Mutations in a minibinder designed against an Asticcacaulis DUF559 protein

Target, a DUF559 domain-containing protein from unclassified Asticcacaulis: MSLPERLLWARLKHRDKGLPVFKRQYPFAPYVFDFYCAKLKLIIEIDGWSHNVGDQPEKDEFRDAFLLERGFEIMRISAQDILSDPDDIADGIYRYTAERVRQRH

Starting binder, 92 residues: MDEERRKKRERALLLFAAAMAELLKDKKNREEAFKEFISHFQKKGPSESLYKKFKKLGYTKVEIYALASELKKEVRKNGSFEEFFEKYKKAQ

Predicted structure:
């Protein structure tokens, strides 16, 4: 796991049972999601670490459309923001997911 | 409570879209510029000015990322940013 992934995972894995559970490196062939919350079908991807050299927006667009059609939500978060303040990002994720859980009934 | 949260989310999406419209107003190819902005936003995060604007309104950085994801989805549904933005403004 990359450094941004390790920093975020350290915070996501230690949340109370009342909050949504995340899995790391979740397989969904042909893809592997950095983090996945099954309760919300929420994919969290860290961007801007291993992909700074290449930009492939058309492939991301096709992948995103495929996943959206299947009910997934995709959130891409900058590796730079995670490295700068991983606590802020983790707390924001839990605040966002708590709100999403309330919206689902 | 659900209605209040929905209205707040809709207002936030409109504010984000309006900020986007301002950034794109002088671009020759607005569709390409929109795609480039979203790609850059997802790789680098919000600009300092955009972050300060939404932080002042009480949004976390992750909630701003969520707004960007929602905007991309809505624009895809409507075919273009301009079609989405006009439709959304009329619904206000």
């Amino acid at each position: 796991m990359s450094l941004p992934e390790r920093l975020l995972w350290a915070r996501l894995k230690h949340r109370d049972k009342g909050l949504p559970v995340f899995k790391r490196q979740y397989p969904f062939a042909p893809y592997v999601f950095d983090f996945y919350c099954a309760k919300l079908k929420l994919i969290i991807e860290i961007d801007g670490w291993s992909h700074n050299v290449g930009d492939q927006p058309e492939k991301d667009e096709f992948r995103d459309a495929f996943l959206l059609e299947r009910g997934f939500e995709i959130m891409r978060i900058s590796a730079q923001d995670i490295l700068s303040d991983p606590d802020d990002i983790a707390d924001g994720i839990y605040r966002y997911t708590a709100e999403r859980v309330r919206q689902r009934h | 409570m659900d209605e209040e949260r929905r209205k707040k989310r809709e207002r936030a999406l409109l504010l984000f879209a309006a900020a986007m419209a301002e950034l794109l107003k002088d671009k020759k190819n607005r569709e390409e510029a929109f795609k480039e902005f979203i790609s850059h936003f997802q790789k680098k995060g919000p600009s300092e000015s955009l972050y300060k604007k939404f932080k002042k309104l009480g949004y976390t950085k992750v909630e701003i990322y969520a707004l960007a994801s929602e905007l991309k989805k809505e624009v895809r549904k409507n075919g273009s940013f301009e079609e989405f933005f006009e439709k959304y403004k009329k619904a206000q």

The target site comprises a strand from Ile74 to Ser78, neighboring helices, and Asp47 and Gly48. Binder helix 4 lies across the strand and helices, with the end of helix 2 alongside. All structures and binding outcomes here are computed, not measured. Each variant is made from and compared with the reference, the best design so far, initially the starting binder.

1. V62Y+E63D+Y65T alters binder helix 4. Val62 sits among target Met75, Ile89, Gly92 and Ile93, Glu63 pairs with target Arg95, and Tyr65 lies along the target strand. Introducing these mutations greatly decreases predicted affinity. No reliable pose emerges. Tyrosine may crowd the valine's pocket and threonine may cover too little of the strand, but the effects cannot be separated.

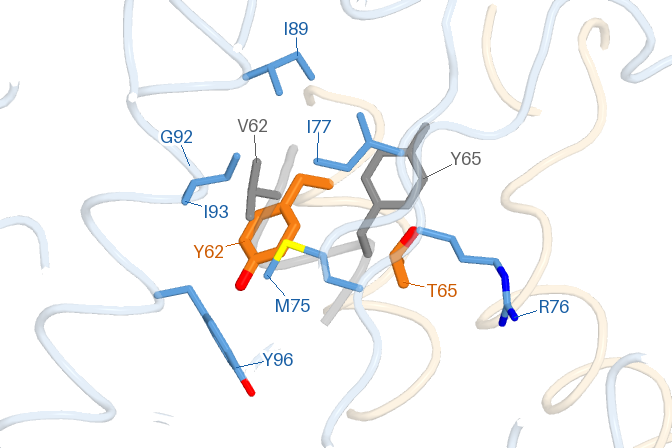
V62Y and Y65T, with old side chains in gray and new in orange, near target Met75, Ile77, Ile89 and Ile93 in blue. Here and below, any dashes link polar atoms that lie close in one sampled model; the discussion ignores those that don't recur across predictions.

2. K61Q+K72R replaces binder lysines that form salt bridges with target Asp81 and Asp64, respectively. Compared with the reference, this binder shows a large loss of predicted affinity. Its placement is uncertain. Neutral glutamine cannot form a salt bridge, and the bulkier arginine may sit poorly beside positively charged target Arg76.

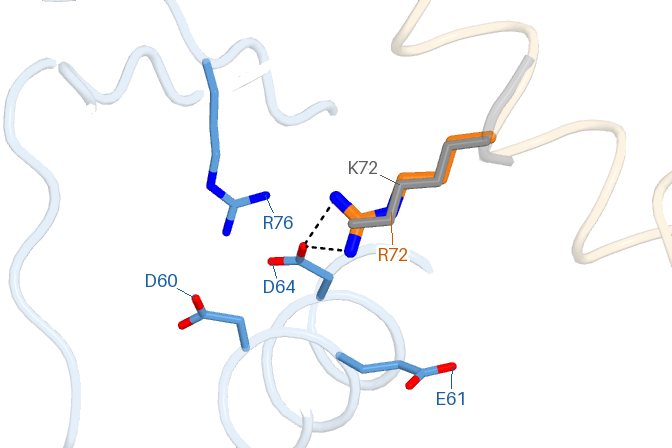
K72R beside target Asp64 and Arg76.

3. K44A+Y65L replaces binder Lys44, which grazes target Ser78, Gln80 and Asp81, and Tyr65, which covers the strand and hydrogen-bonds to target Asp81 and the Ser78 backbone. Predicted recognition of the target is far poorer than in the reference. Leu65 reaches only target Ile77, and binder Lys43 and Ser69 lose their hydrogen bonds to the strand. Removing the ring and hydroxyl probably loosens the surrounding interface.

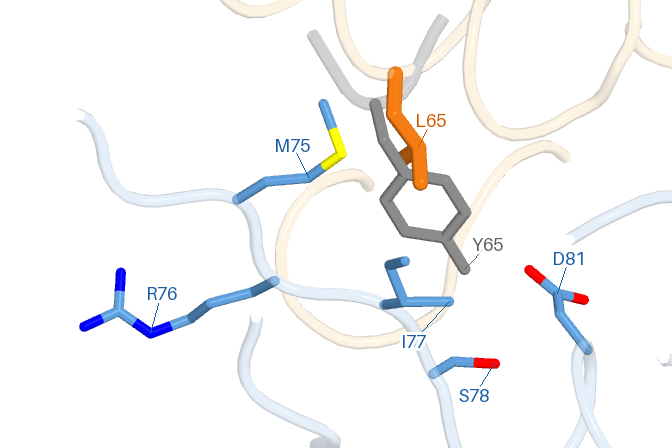
Y65L with target Met75 to Ser78 and Asp81.

4. Q42A+G45D changes binder Gln42, which rests on target Arg76, and Gly45, a loop residue skimming target Ser78 and Asp81. The pair is predicted to be unfavorable for binding. Ala42 meets target Ser78 instead, Asp45 finds no lasting partner, and backbone hydrogen bonds to target Ser78 and Arg95 disappear. Lost packing or a new negative charge near target Asp81 could be responsible.

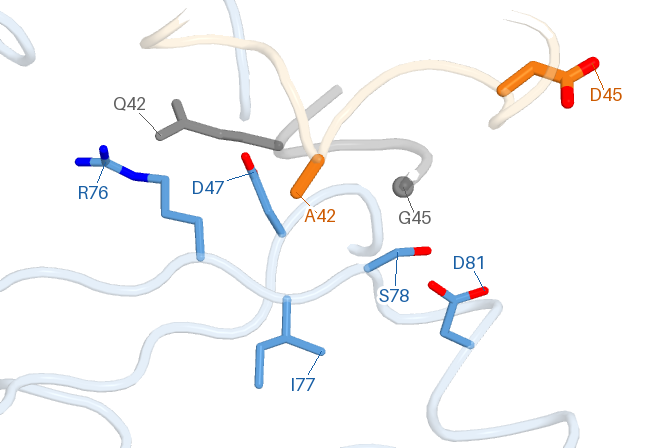
Q42A+G45D near target Arg76, Ser78 and Asp81.

5. K43E+K44N replaces binder Lys43, which contacts target Gly48 and forms a salt bridge with target Asp55, and the lightly engaged Lys44. The variant's predicted affinity increases, and it becomes the reference. Glu43 loses the salt bridge but keeps the Gly48 contact and a backbone hydrogen bond to target Ser78, while Asn44 remains peripheral. These contacts do not explain the gain.

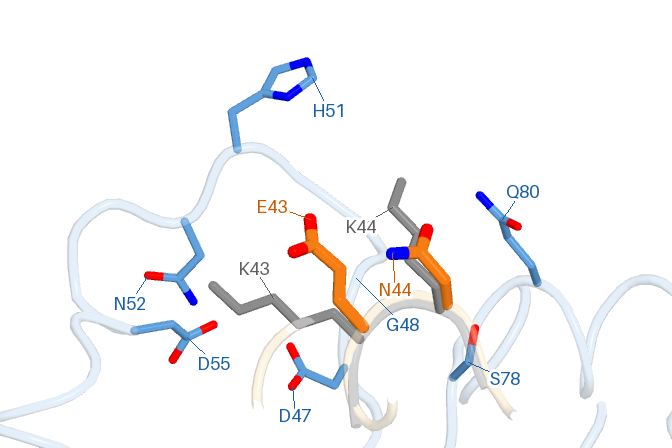
K43E+K44N with target Gly48, Asp55, Ser78 and Gln80.

6. T60Q+A66I enlarges binder Thr60 and Ala66, which lie against target Arg95 and Tyr96, respectively. Introducing the pair sharply decreases modelled affinity. Gln60 adds a hydrogen bond to Arg95 and Ile66 reaches target Met75, but binder Gly58 and Glu63 lose their bonds to Arg95, and binder Tyr65 leaves Met75. The larger side chains appear to displace established contacts.

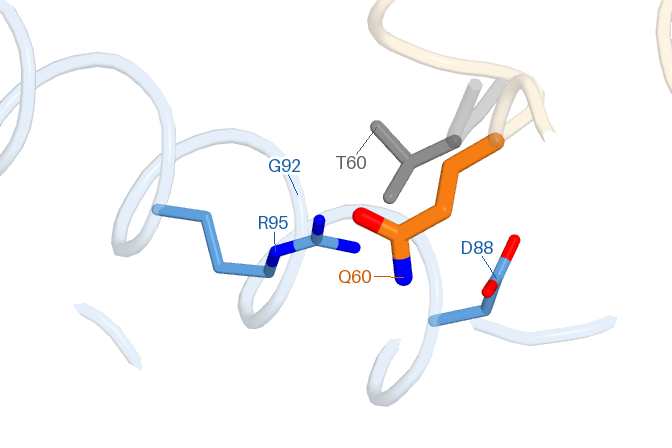
T60Q beside target Asp88, Gly92 and Arg95.

7. R6N+E43H changes binder Arg6, which has no persistent target contact, and Glu43, which touches target Gly48. Relative to the reference, the binder shows a loss of predicted affinity. His43 leaves Gly48 to pack against and hydrogen-bond with target Asp47, and binder Met1 parts from target Gln103. The new bond may not offset the lost packing.

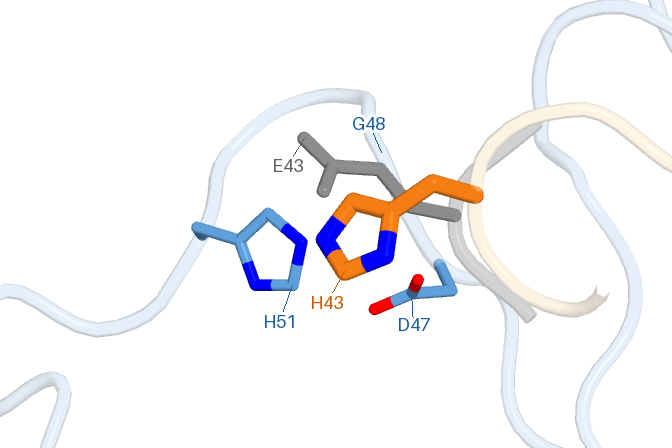
E43H near target Asp47, Gly48 and His51.

8. R5N+V62E replaces binder Arg5, now paired with target Glu99, and Val62, seated against target Met75, Ile89, Gly92 and Ile93. Computed recognition is much poorer than in the reference. The complex cannot be modelled with confidence. Burying a carboxylate in a nonpolar pocket is the likeliest cost, although V62E is not tested alone.

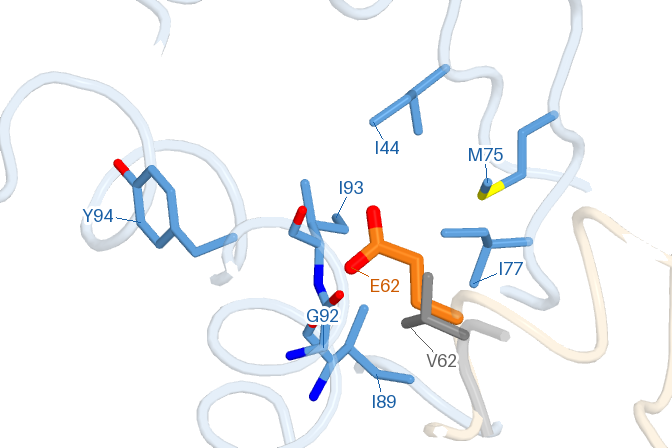
V62E, laid onto the earlier design's pose, among target Met75, Ile89, Gly92 and Ile93.

9. G58A+R76L alters binder Gly58, whose backbone hydrogen-bonds to target Arg95, and binder Arg76, which leans on target Ala65. The predicted effect on binding is unfavorable. Ala58 and Leu76 preserve both interactions, so the contacts leave the decline unexplained. Glycine allows backbone angles that alanine disfavors, which might matter in this loop.

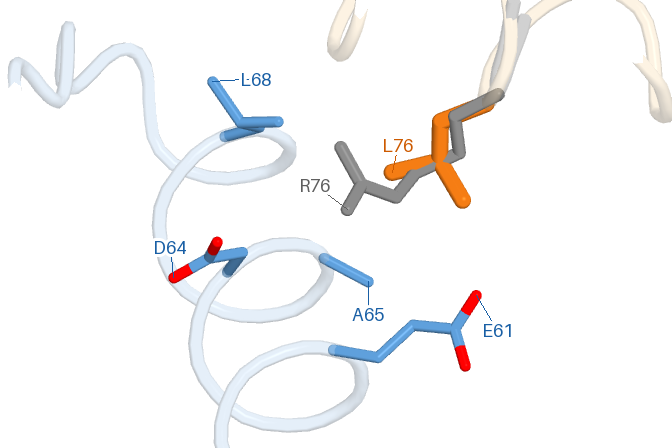
Binder R76L with target Glu61, Asp64, Ala65 and Leu68.

10. R9V+R76A shortens binder Arg9, which brushes target Gln103, and binder Arg76, next to target Ala65. The variant's expected affinity decreases. Neither new residue holds a target contact, and binder Met1 and Glu43 separate from target Gln103 and Gly48. The short side chains probably cannot span the gap at these edges.

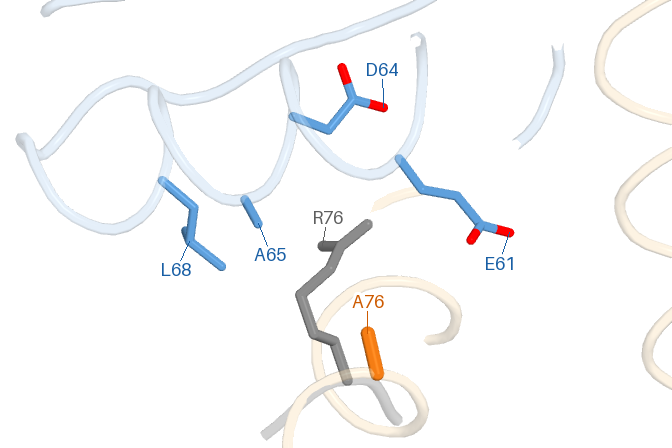
Binder R76A with target Ala65 and Leu68.

11. R5K+G45N changes binder Arg5, the partner of target Glu99, and Gly45, close to target Ser78 and Asp81. Introducing these mutations greatly reduces predicted affinity. No dependable pose is found. Since lysine retains the charge, the added side chain at position 45 is a plausible cause, consistent with the variant containing G45D.

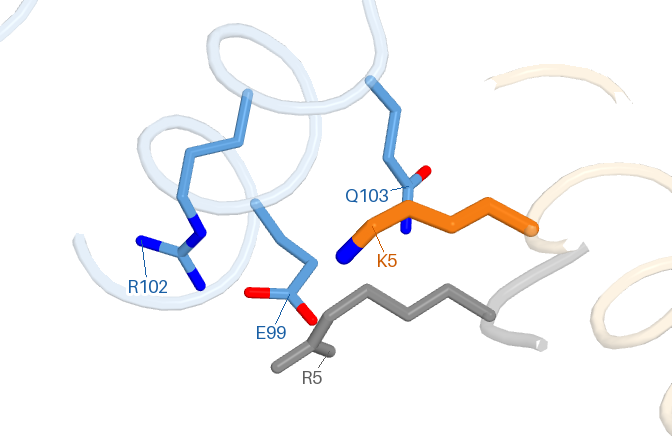
R5K, laid onto the earlier design's pose, near target Glu99, Arg102 and Gln103.

12. M1V+Y65F replaces binder Met1, which contacts target Gln103, and Tyr65, hydrogen-bonded to target Ser78 and Asp81. Against the reference, the binder shows a large loss of computed affinity. Its binding geometry is unresolved. Phenylalanine keeps the ring but lacks the hydroxyl, suggesting that the hydrogen bonds matter, though M1V may contribute.

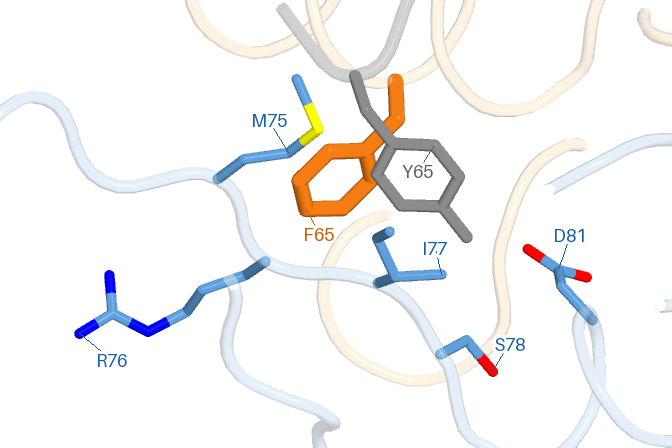
Y65F beside target Ile77, Ser78 and Asp81.

13. K61R+K72R substitutes arginine for the binder lysines paired with target Asp81 and Asp64. Predicted recognition is far poorer than in the reference. Both salt bridges persist and Arg72 stays near target Arg76, so the contacts offer no clear explanation. K72R also occurs in variant 2, but position 61 changes both times, leaving the cause open.

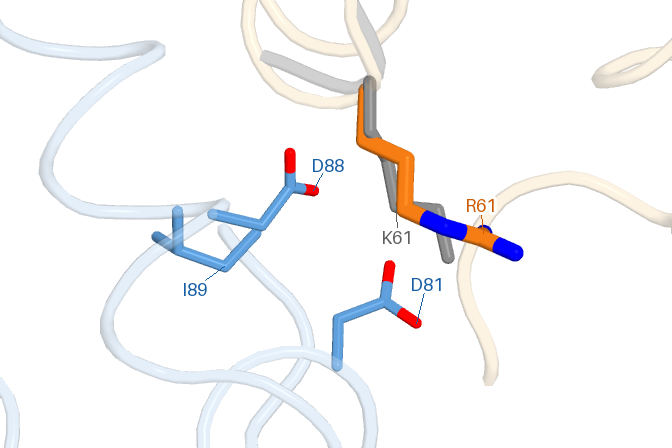
K61R with target Asp81, Asp88 and Ile89.

14. R5S+Q42N changes binder Arg5, which pairs with target Glu99 but lies near target Arg102, and Gln42, which rests on target Arg76. The combination is predicted to favor binding and becomes the reference. Asn42 keeps the Arg76 contact and adds packing against target Asp47 and a backbone-to-backbone hydrogen bond with target Ser78. Ser5 only grazes target Gln103. A closer fit at the strand, relief of charge repulsion, or both may help.

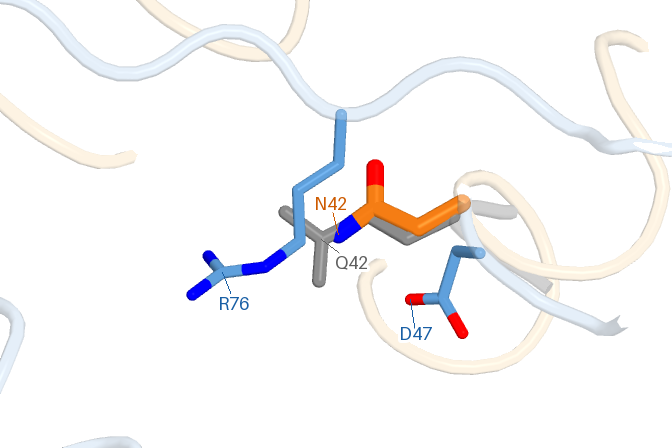
Q42N beside target Asp47 and Arg76.

15. K73F+R76M replaces binder Lys73, now only skimming target Leu68, and binder Arg76, against target Ala65. The variant's predicted affinity is roughly maintained, and the reference stands. Phe73 packs against target Asp64, Leu68 and Ile74, and Met76 against target Asp64 and Ala65, while binder Gly58 loses its hydrogen bond to target Arg95. Gains and losses may cancel.

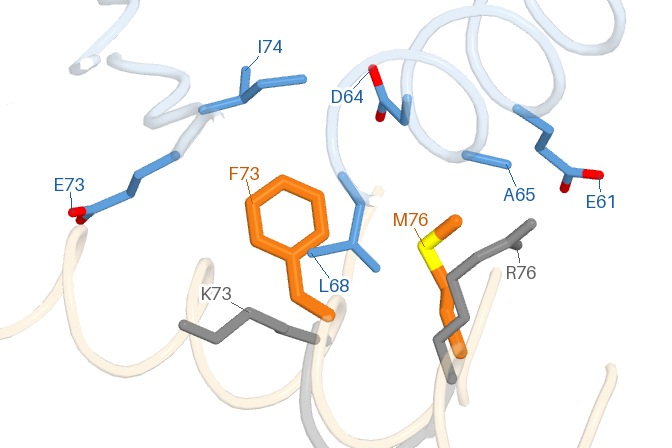
Binder K73F+R76M near target Asp64, Ala65, Leu68 and Ile74.

16. N42Q+V62M+Y65R reverts binder Asn42, which contacts target Asp47, Arg76 and Ser78, and replaces Val62 in the nonpolar pocket and Tyr65 on the strand. Introducing all three steeply decreases predicted affinity. The binder has no well-defined position. Methionine may be too long for the pocket, and flexible, charged arginine is unlikely to reproduce tyrosine's fit.

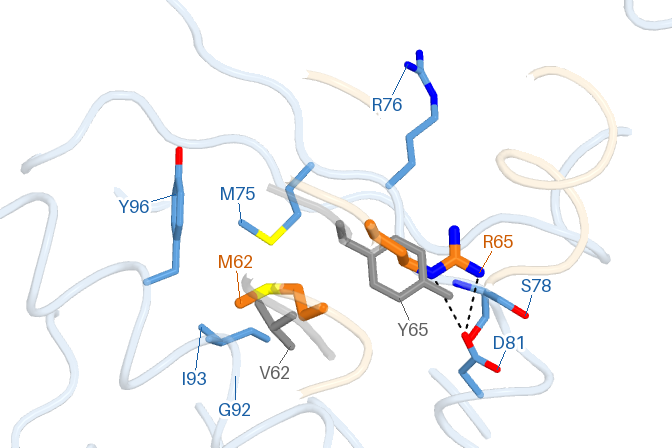
V62M and Y65R with target Met75, Ser78, Asp81 and Ile93.

17. D26E+K28E+A91S alters two binder loop residues and one in helix 5, none in regular contact with the target. Compared with the reference, the binder shows essentially no change in predicted affinity, and the mutations are not retained. The new residues also stay clear of the target, which probably explains their tolerance.

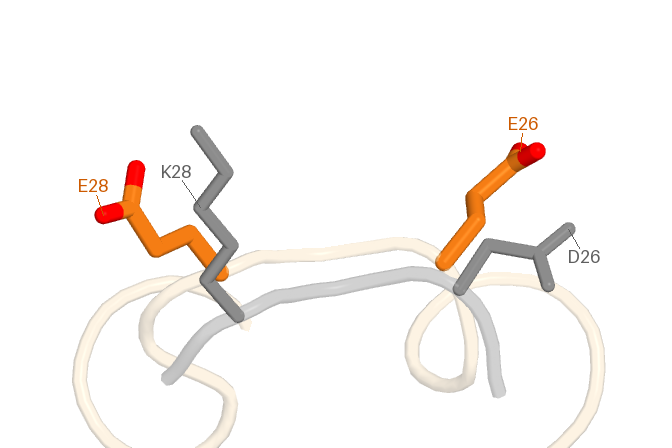
D26E and K28E, with no target residue near enough to draw.

18. G45A+Y65R changes binder Gly45, which skims target Ser78 and Asp81, and Tyr65, which hydrogen-bonds to both. Modelled recognition is far poorer than in the reference. No trustworthy pose results. Loss of the tyrosine is the probable cause, in line with its other replacements, although alanine may also strain the loop.

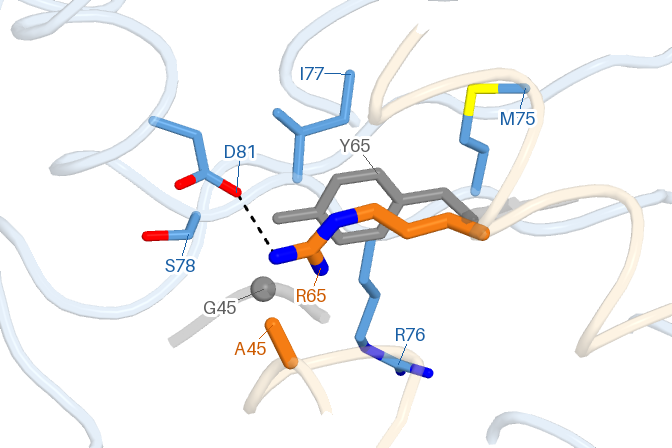
G45A+Y65R with target Met75 to Ser78 and Asp81.

19. R6K+A19I+M20V changes binder Arg6, Ala19 and Met20 in helix 1, none of which steadily engages the target. The set is predicted to favor binding and becomes the reference. The new residues make no lasting target contact either, so direct interactions do not account for the gain. Altered packing within the binder is one possibility.

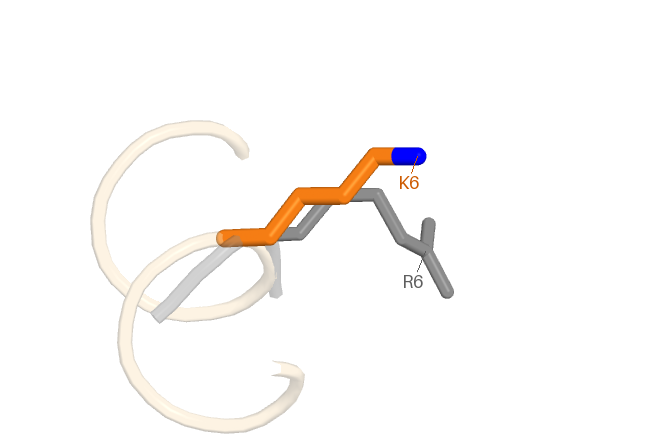
R6K, with no target residue close enough to show.

The best design is variant 19, which carries R5S+R6K+A19I+M20V+Q42N+K43E+K44N. Its interface is modelled with confidence, and it is predicted to bind far better than the starting binder.

Final binder: MDEESKKKRERALLLFAAIVAELLKDKKNREEAFKEFISHFNENGPSESLYKKFKKLGYTKVEIYALASELKKEVRKNGSFEEFFEKYKKAQ

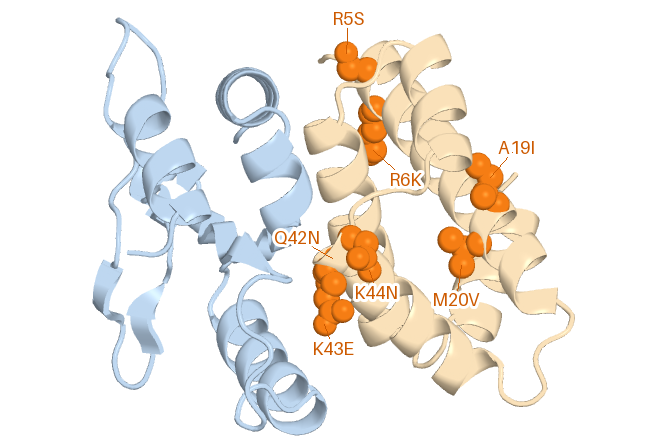
The final complex, with the target in pale blue, the binder in pale orange and side chains that differ from the start as orange spheres.

The predictions favor keeping the central contacts of binder helix 4. Position 62 suits a compact, nonpolar valine against target Met75, Ile89, Gly92 and Ile93. Position 65 suits tyrosine, whose ring covers the strand and whose hydroxyl can bond to target Asp81 and the Ser78 backbone. Binder Lys61 and Lys72 pair with target Asp81 and Asp64, a small Ala66 meets target Tyr96, and Ser69 bonds to the backbone of target Ile74. Binder Gly58, Thr60 and Glu63 together hold target Arg95.

Around this center, the favored binder has Asn42 against target Asp47 and Arg76, Glu43 bonding through its backbone to target Ser78, and glycine at position 45. Long side chains serve the edges: binder Arg9 hydrogen-bonds to target Gln103 and binder Arg76 pairs with target Glu61, although Phe73 with Met76 does about as well in the variant that carries them.

The predictions disfavor replacing binder Tyr65, adding bulk or charge at 62, enlarging 60 and 66 together, giving 45 a side chain, and exchanging the lysines at 61 and 72, even for arginine. Because every variant combines mutations, these preferences are inferences. Extra contacts alone do not ensure higher predicted affinity, and the improvements all come from changes outside helix 4 that leave its central contacts in place.